Biochemist: The starting design is an antibody Fv against antibiotic biosynthesis monooxygenase, with each chain numbered sequentially.

Target: MIKVLIERVIAEGLEVPYEAAARNILQRAIQSPGYLFGESFIDMQRPNYRFVIVTWQNYHSWERWEQSPERRECLDAFAPLLLEEEKITLLEPL

Starting design: VH: EVQLLESGGGLVQPGGSLRLSCAASGFTFSSYAMGWVRQAPGKGLEWVSSILPVGNVTYYADSVKGRFTISRDNSKNTLYLQMNSLRAEDTAVYYCAKNKTNRAAPQFAYWGQGTLVTVSS VL: DIQMTQSPSSLSASVGDRVTITCRASQYIDKFLNWYQQKPGKAPKLLIYSASSLQSGVPSRFSGSGSGTDFTLTISSLQPEDFATYYCQQYRSAPLTFGQGTKVEIK

The predicted pose of the binder on its target:
Amino acid sequence: MIKVLIERVIAEGLEVPYEAAARNILQRAIQSPGYLFGESFIDMQRPNYRFVIVTWQNYHSWERWEQSPERRECLDAFAPLLLEEEKITLLEPL
Amino acid sequence: EVQLLESGGGLVQPGGSLRLSCAASGFTFSSYAMGWVRQAPGKGLEWVSSILPVGNVTYYADSVKGRFTISRDNSKNTLYLQMNSLRAEDTAVYYCAKNKTNRAAPQFAYWGQGTLVTVSS
Amino acid sequence: DIQMTQSPSSLSASVGDRVTITCRASQYIDKFLNWYQQKPGKAPKLLIYSASSLQSGVPSRFSGSGSGTDFTLTISSLQPEDFATYYCQQYRSAPLTFGQGTKVEIK
Repeated sequence: MIKVLIERVIAEGLEVPYEAAARNILQRAIQSPGYLFGESFIDMQRPNYRFVIVTWQNYHSWERWEQSPERRECLDAFAPLLLEEEKITLLEPL
Repeated sequence: EVQLLESGGGLVQPGGSLRLSCAASGFTFSSYAMGWVRQAPGKGLEWVSSILPVGNVTYYADSVKGRFTISRDNSKNTLYLQMNSLRAEDTAVYYCAKNKTNRAAPQFAYWGQGTLVTVSS
Repeated sequence: DIQMTQSPSSLSASVGDRVTITCRASQYIDKFLNWYQQKPGKAPKLLIYSASSLQSGVPSRFSGSGSGTDFTLTISSLQPEDFATYYCQQYRSAPLTFGQGTKVEIK
């Protein structure tokens, strides 16, 4: 079991369309083999700094989703909403 | 090759109107944020307005809100700035600018030659 | 609104000099800052984006550094074509704002 931390910086004023796009990519991920759980978070001081923590069964399941045409299509749909590329950090339990 | 060609500048009386155009070529116009940046004679750069490709989201400097309208026609690869209720302080060279990437980050990598707007009695 | 203050307003330098221009934001802007060069009668040119990334086609003698509120543009060895006005610009939040400019003149 692994956790994937995803960090995104949203252009000011585009939070609502981002939230819709983020729900869409998570709905697509739920159907991918090995998806377990996901949560979305906001930086309490900087609301345009967004975080998603997703749990996958293993690295291979995450890698298959990460490299999929489905994920790329979803990301291309919200690239215009971001100030920079998303940052992805892979985590495993101690 | 990215090219941006502004037009529509000229002399106008206070309270008048002008529409600026920016003809774009050499890139997929509909995929990029565009903006207008102005420079009064002998002064620094001032951002005026931006338009995103997504949902036709628009942004304005406080000094022009309610008077200026940015728009785009993706079928003609053209950016517009409708300027109404013009004032003397709107006198400037107006530059059309293209964002570096398709992201919202305003990194103006390409600029036109500018068009002069003079607001004078 | 985020104000951008450049220092100095102008400077005189000789070819081959190391030139440093600073830009200070009134609020935290992370690394969301650009540097532009403008020659008289010409449109601005993007030099540095994201505080430290060099734009394609810009000579390596230009470099940018800083994050948060304090930023620096450095020209390691000034060339004749570098005499221009330089502007910083933040894009952390609207309205987008430029510094007042730094004019680099030949000594």

How does it sit?

Structural biologist: Every structure and binding outcome here is computed, not measured. VH L52 and V57 rest on target L14, while VH A104 hydrogen-bonds to the backbone of target P80 and L82. VL F32 lies against target V9, L83 and E84.

Biochemist: Trial 1 combines VH Y59I and VL F32R. Besides those phenylalanine contacts, the tyrosine hydrogen-bonds to target E12's backbone.

Structural biologist: Computed binding goes down sharply, and no reliable pose emerges. Losing both aromatic contacts may be too much in this setting.

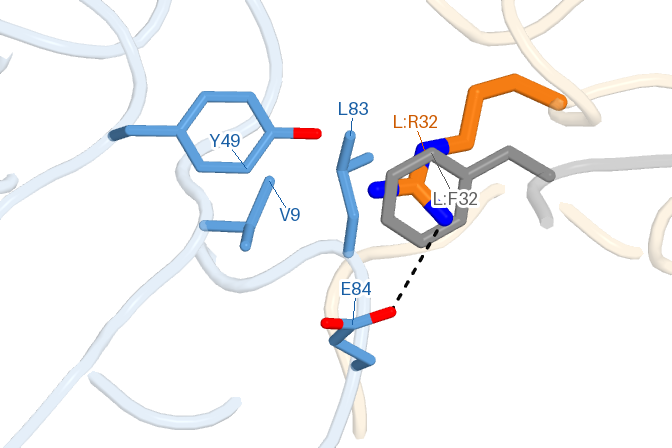
VL F32R near target V9, Y49, L83 and E84, with the old side chain gray, the new one orange and target residues blue. Dashes in these pictures mark polar contacts in a single prediction; a bond that most other predictions lack is treated as absent in the text.

Biochemist: Trial 2 makes VH A33I and N102R. The alanine has no stable contact, and the asparagine grazes target P80.

Structural biologist: Predicted affinity increases, making this the incumbent, the best design so far. Neither position gains a contact, though VL Y28 now packs against and hydrogen-bonds to target R46. The effect may be indirect.

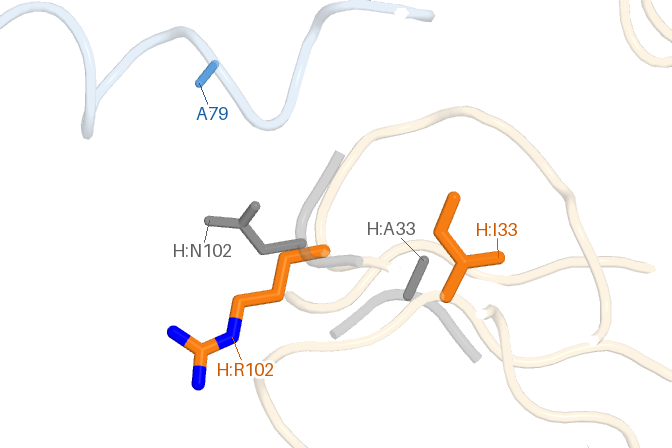
VH N102R and A33I with target A79.

Biochemist: Trial 3 has VH L52S and Y59E, plus VL S93I and A94G. The leucine rests on target L14, the tyrosine and alanine hydrogen-bond to target E12, and the serine brushes it.

Structural biologist: It is predicted to bind far worse, with no dependable pose. Lost hydrophobic packing and an acid near target E12 are both plausible causes.

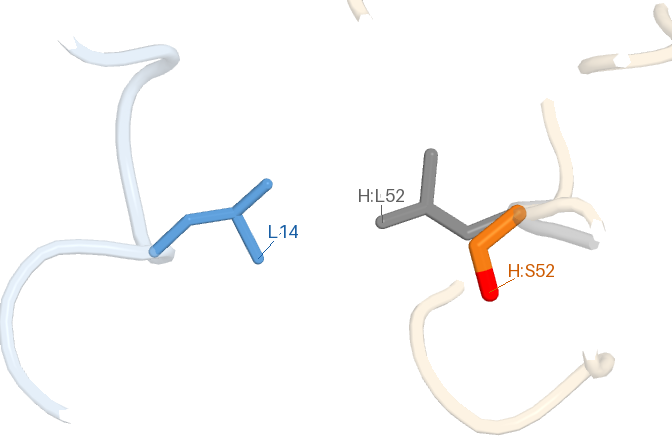
VH L52S beside target L14.

Biochemist: Trial 4 pairs VH N56G, at a position without steady contact, with VL F32R, replacing the ring on target V9, L83 and E84.

Structural biologist: The pair is predicted to be very harmful. Without a trustworthy pose, contacts cannot explain why.

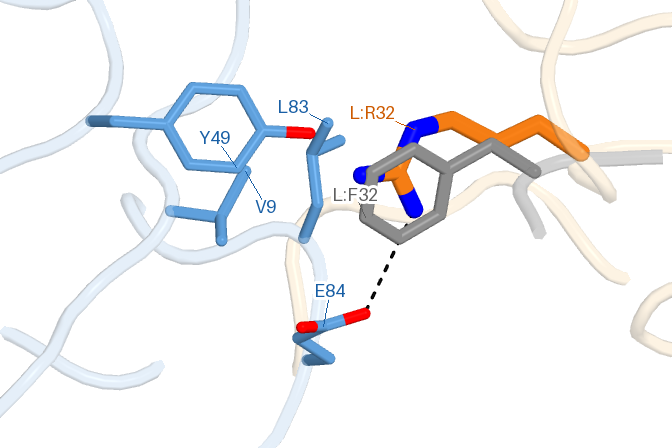
VL F32R with target V9, Y49, L83 and E84.

Biochemist: Trial 5 puts VH Y59I and VL F32R on the incumbent, where the old residues still hold target E12 and the patch around L83.

Structural biologist: Again computed binding goes down steeply and the pose is uncertain. The trial 2 substitutions do not rescue this pair.

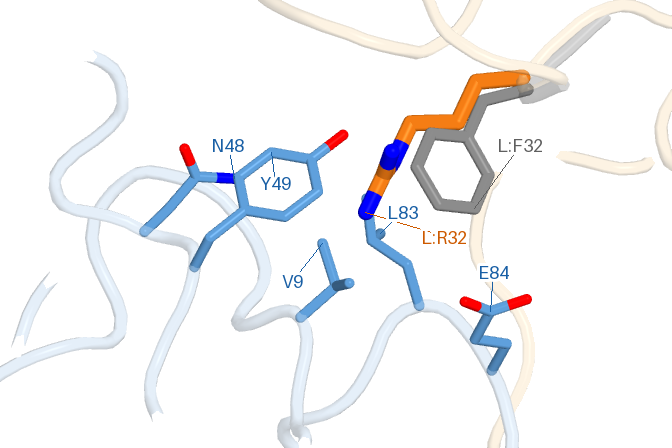
VL F32R, laid onto the earlier design's pose, with target V9, N48, Y49, L83 and E84.

Biochemist: Trial 6 makes VH G55D and P106M. Neither old residue steadily touches the target.

Structural biologist: Together they are predicted to be helpful, and both carry forward. The new side chains make no steady contact either. VH V54 gains packing on target L81, while VL Y28 and A94 lose their hydrogen bonds to target R46 and E12. Replacing glycine and proline may reshape the loops.

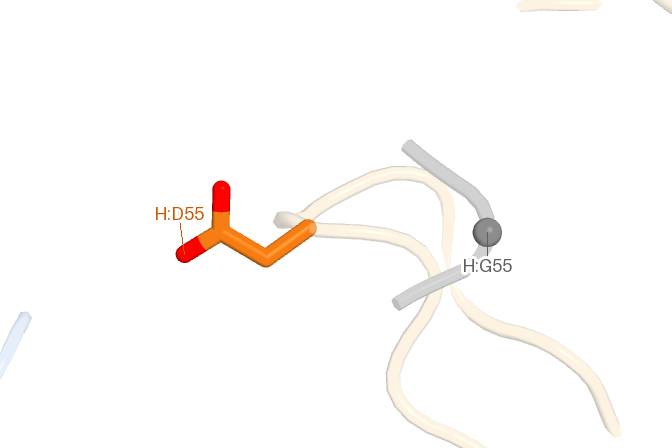
VH G55D, with the old binder laid onto the new pose and no target residue close enough to draw.

Biochemist: Trial 7 revisits VH N56G and VL F32R on this incumbent. The asparagine is still free, and the phenylalanine still covers target V9, L83 and E84.

Structural biologist: Predicted affinity decreases. The arginine packs on target L83, forms a salt bridge with E84 and hydrogen-bonds to Y49. However, VH Y59 and A104 lose their hydrogen bonds to target E12 and P80, which may outweigh the gains.

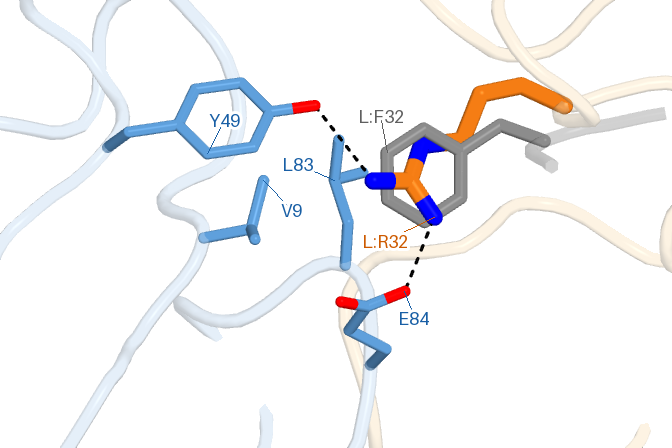
VL F32R among target V9, Y49, L83 and E84.

Biochemist: Trial 8 is VH R103Y with Q107R. The arginine lies along target E84 and E85, forming a salt bridge with E85; the glutamine has no stable partner.

Structural biologist: This variant is predicted to bind worse. The tyrosine spreads over target A79, L82, E84 and E85, and VH R102 pairs with target D76, but VH R107 only skims the surface. Lost contacts may matter more: the E85 salt bridge, VH L52 on target L14, and VH A104 on target P80 and L81.

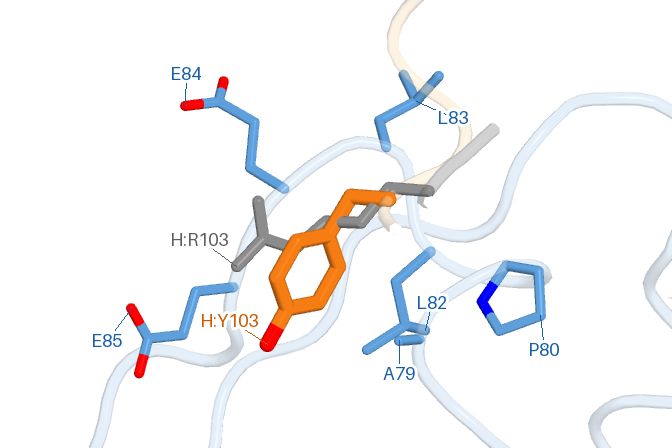
VH R103Y with target A79, P80, L82, L83, E84 and E85.

Biochemist: Trial 9 makes VH R102L and VL K31V. The arginine brushes target D76 and P80, and the lysine forms a salt bridge with target E84.

Structural biologist: Computed binding goes down. The leucine only grazes target P80, and the valine E84. Removing positive charges beside an acidic surface probably costs attraction.

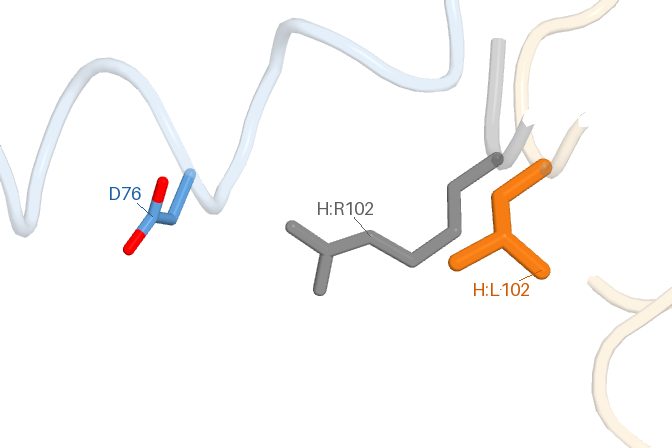
VH R102L near target D76.

Biochemist: In trial 10, VH R102V replaces that same lightly touching arginine, and VL D30E lengthens an acid hydrogen-bonded to target Y49.

Structural biologist: Predicted affinity decreases greatly. The glutamate keeps the bond and adds packing, while VL Y28 leaves target R46 and the valine is out of reach of target D76. These small shifts hardly explain so large a drop.

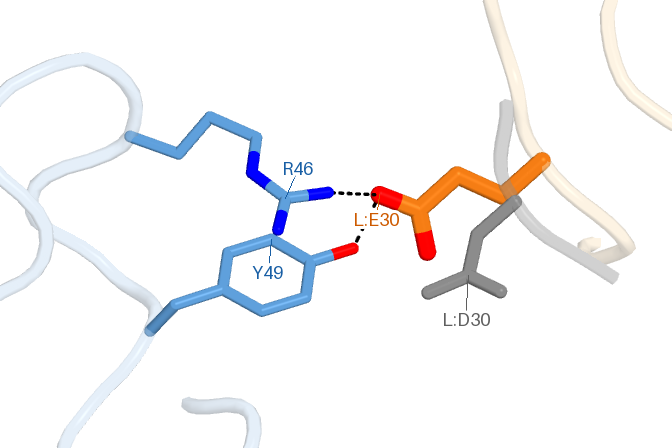
VL D30E with target R46 and Y49.

Biochemist: Trial 11 combines VH R102N, again beside target D76 and P80, with VL R92N. That VL arginine forms a salt bridge with target E12 and hydrogen-bonds to N48.

Structural biologist: The combination is predicted to be harmful. Both asparagines make only glancing contact, probably being too short, and lacking the charge, to replace the arginines.

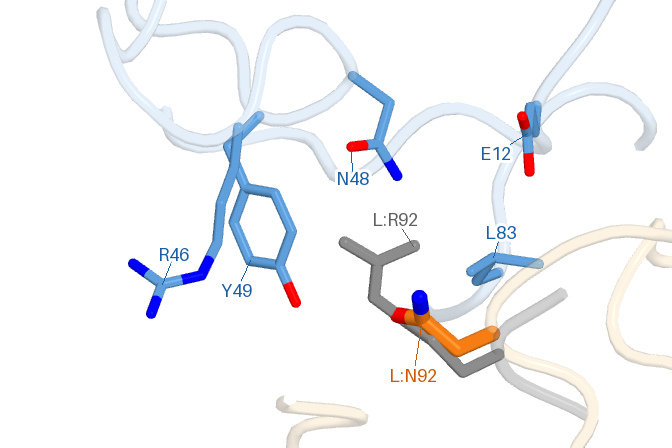
VL R92N with target E12, R46, N48, Y49 and L83.

Biochemist: Trial 12 makes VH R102S, R103Y and A104P, plus VL D30S. In order, the old residues brush target D76, pair with E85, bond to the P80 and L82 backbone, and hydrogen-bond to Y49.

Structural biologist: It is predicted to bind much worse and finds no credible pose. Proline lacks a backbone NH to donate, making it a suspect, though nothing isolates it.

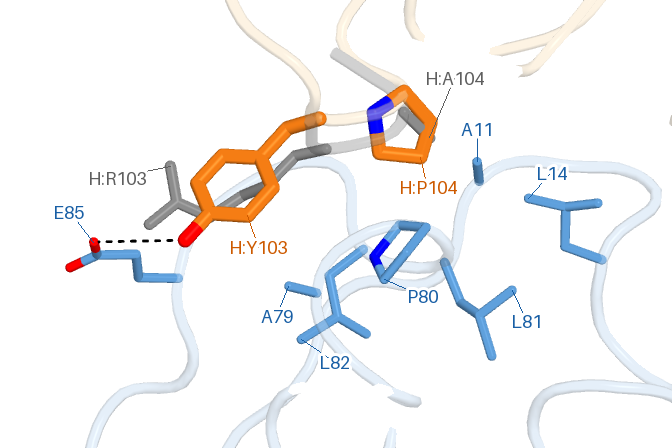
VH A104P and R103Y with target A11, L14, A79, P80, L81, L82 and E85.

Biochemist: Trial 13 has VH L52Q and Y59D, with VL Y28E and K31M. The old residues engage target L14, E12, R46 and E84, respectively.

Structural biologist: Computed binding goes down. The glutamine keeps the packing on target L14, but neither new acid finds a partner, and methionine cannot form the salt bridge. VH A104 also loses its bond to target P80. The losses probably add up.

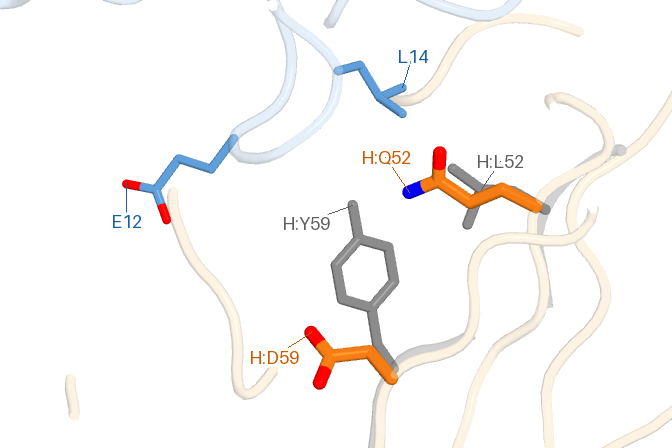
VH L52Q and Y59D with target E12 and L14.

Biochemist: Trial 14 makes VH R102Y with VL Y28E, F32A and R92S. The old residues, in order, brush target D76, rest on R46, cover the L83 patch and pair with E12.

Structural biologist: Predicted affinity decreases drastically, leaving no convincing pose. Shrinking VL F32 and R92 probably strips away both packing and charge pairing.

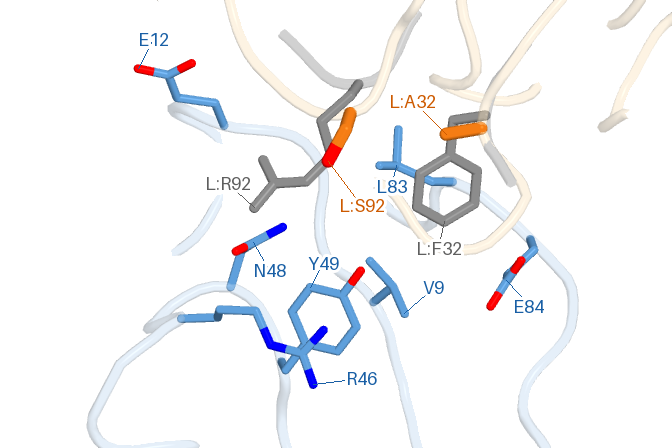
VL R92S and F32A with target V9, E12, R46, N48, Y49, L83 and E84.

Biochemist: Trial 15 brings together VH N56G, VH R103Y and VL F32W. The asparagine is free, the arginine pairs with target E85, and the phenylalanine covers target V9, L83 and E84.

Structural biologist: Computed binding goes up, and this becomes the incumbent. Tryptophan keeps the phenylalanine's partners, the tyrosine covers target A79, L82, E84 and E85, and VH R102 pairs with target D76. Broader aromatic packing may offset lost contacts with target L14, R46 and P80. Since the tyrosine packs similarly in trial 8, its value seems to depend on the accompanying substitutions.

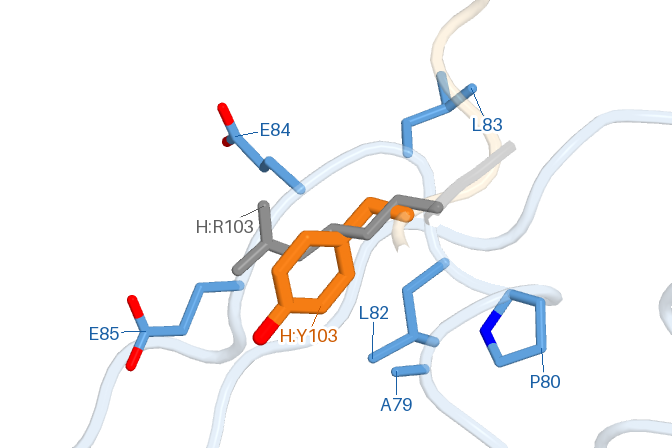
VH R103Y among target A79, P80, L82, L83, E84 and E85.

Biochemist: Trial 16 makes VH L52T and Y59I, with VL W32R and P95R. The leucine and tyrosine now only graze target L14, the leucine also P80. The tryptophan covers target V9, L83 and E84, and the proline has no steady contact.

Structural biologist: This set is predicted to bind better, and all four carry forward. The threonine packs on target P80 and the isoleucine on L14. VL R32 rests on target L83 and takes over the E84 salt bridge from VL K31, while VL R95 stays free. VH I33 and V57 gain packing on target P80 and P17, and VL R92 bonds to target E12's backbone, although VL D30 loses its bond to target Y49. VH I59 and VL R32 fare badly together earlier, so their surroundings probably matter.

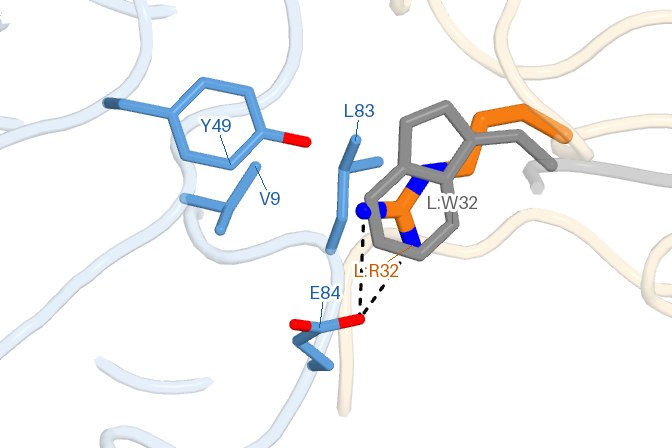
VL W32R with target V9, Y49, L83 and E84.

Biochemist: Trial 17 makes VL D30F and S93F. The aspartate skims target Y49, and the serine packs against target E12.

Structural biologist: The pair is predicted to be strongly harmful. The rings gain no new partners, and VL R92 loses its backbone bond to target E12, perhaps through crowding.

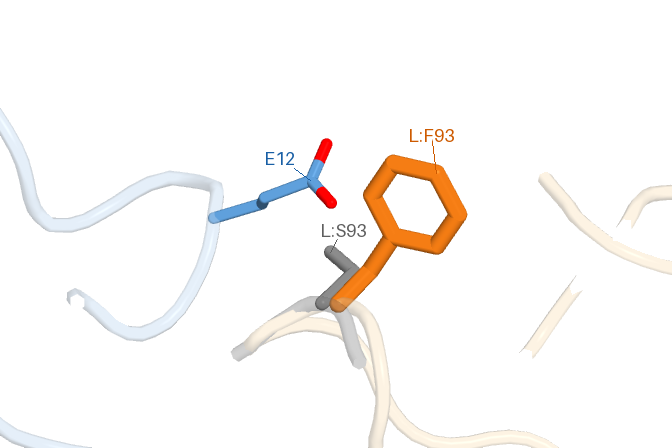
VL S93F beside target E12.

Biochemist: Which design comes out best?

Structural biologist: The one from trial 16, which has a confidently modelled interface and is predicted to bind far better than the start.

Final design: VH: EVQLLESGGGLVQPGGSLRLSCAASGFTFSSYIMGWVRQAPGKGLEWVSSITPVDGVTIYADSVKGRFTISRDNSKNTLYLQMNSLRAEDTAVYYCAKNKTRYAAMQFAYWGQGTLVTVSS VL: DIQMTQSPSSLSASVGDRVTITCRASQYIDKRLNWYQQKPGKAPKLLIYSASSLQSGVPSRFSGSGSGTDFTLTISSLQPEDFATYYCQQYRSARLTFGQGTKVEIK

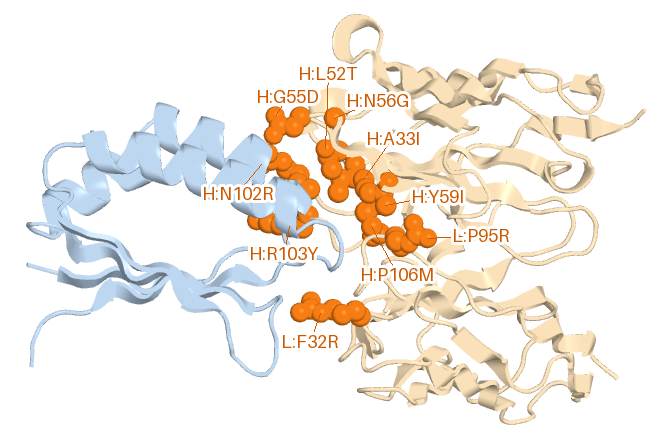
The final complex, with the target pale blue, the binder pale orange and side chains that differ from the start as orange spheres.

Biochemist: What does this target want from a binder?

Structural biologist: The predictions favor arginines facing its acids: VH R102 at target D76, VL R92 at E12 and, in the right surroundings, VL R32 at E84. They favor compact, largely nonpolar side chains elsewhere, with VH I33, T52 and P53 on target P80, and VH V54, V57 and I59 on target A77, P17 and L14. VH Y103 supplies a broad ring across target A79, L82, E84 and E85, while the small VH A104 and VL A94 make backbone bonds to target L82 and E12.

They disfavor removing the arginines at VH 102 and VL 92, acids at VH 59, proline at VH 104, and phenylalanines at VL 30 and 93. Each of these appears only alongside other substitutions, so the warnings apply most firmly to the combinations.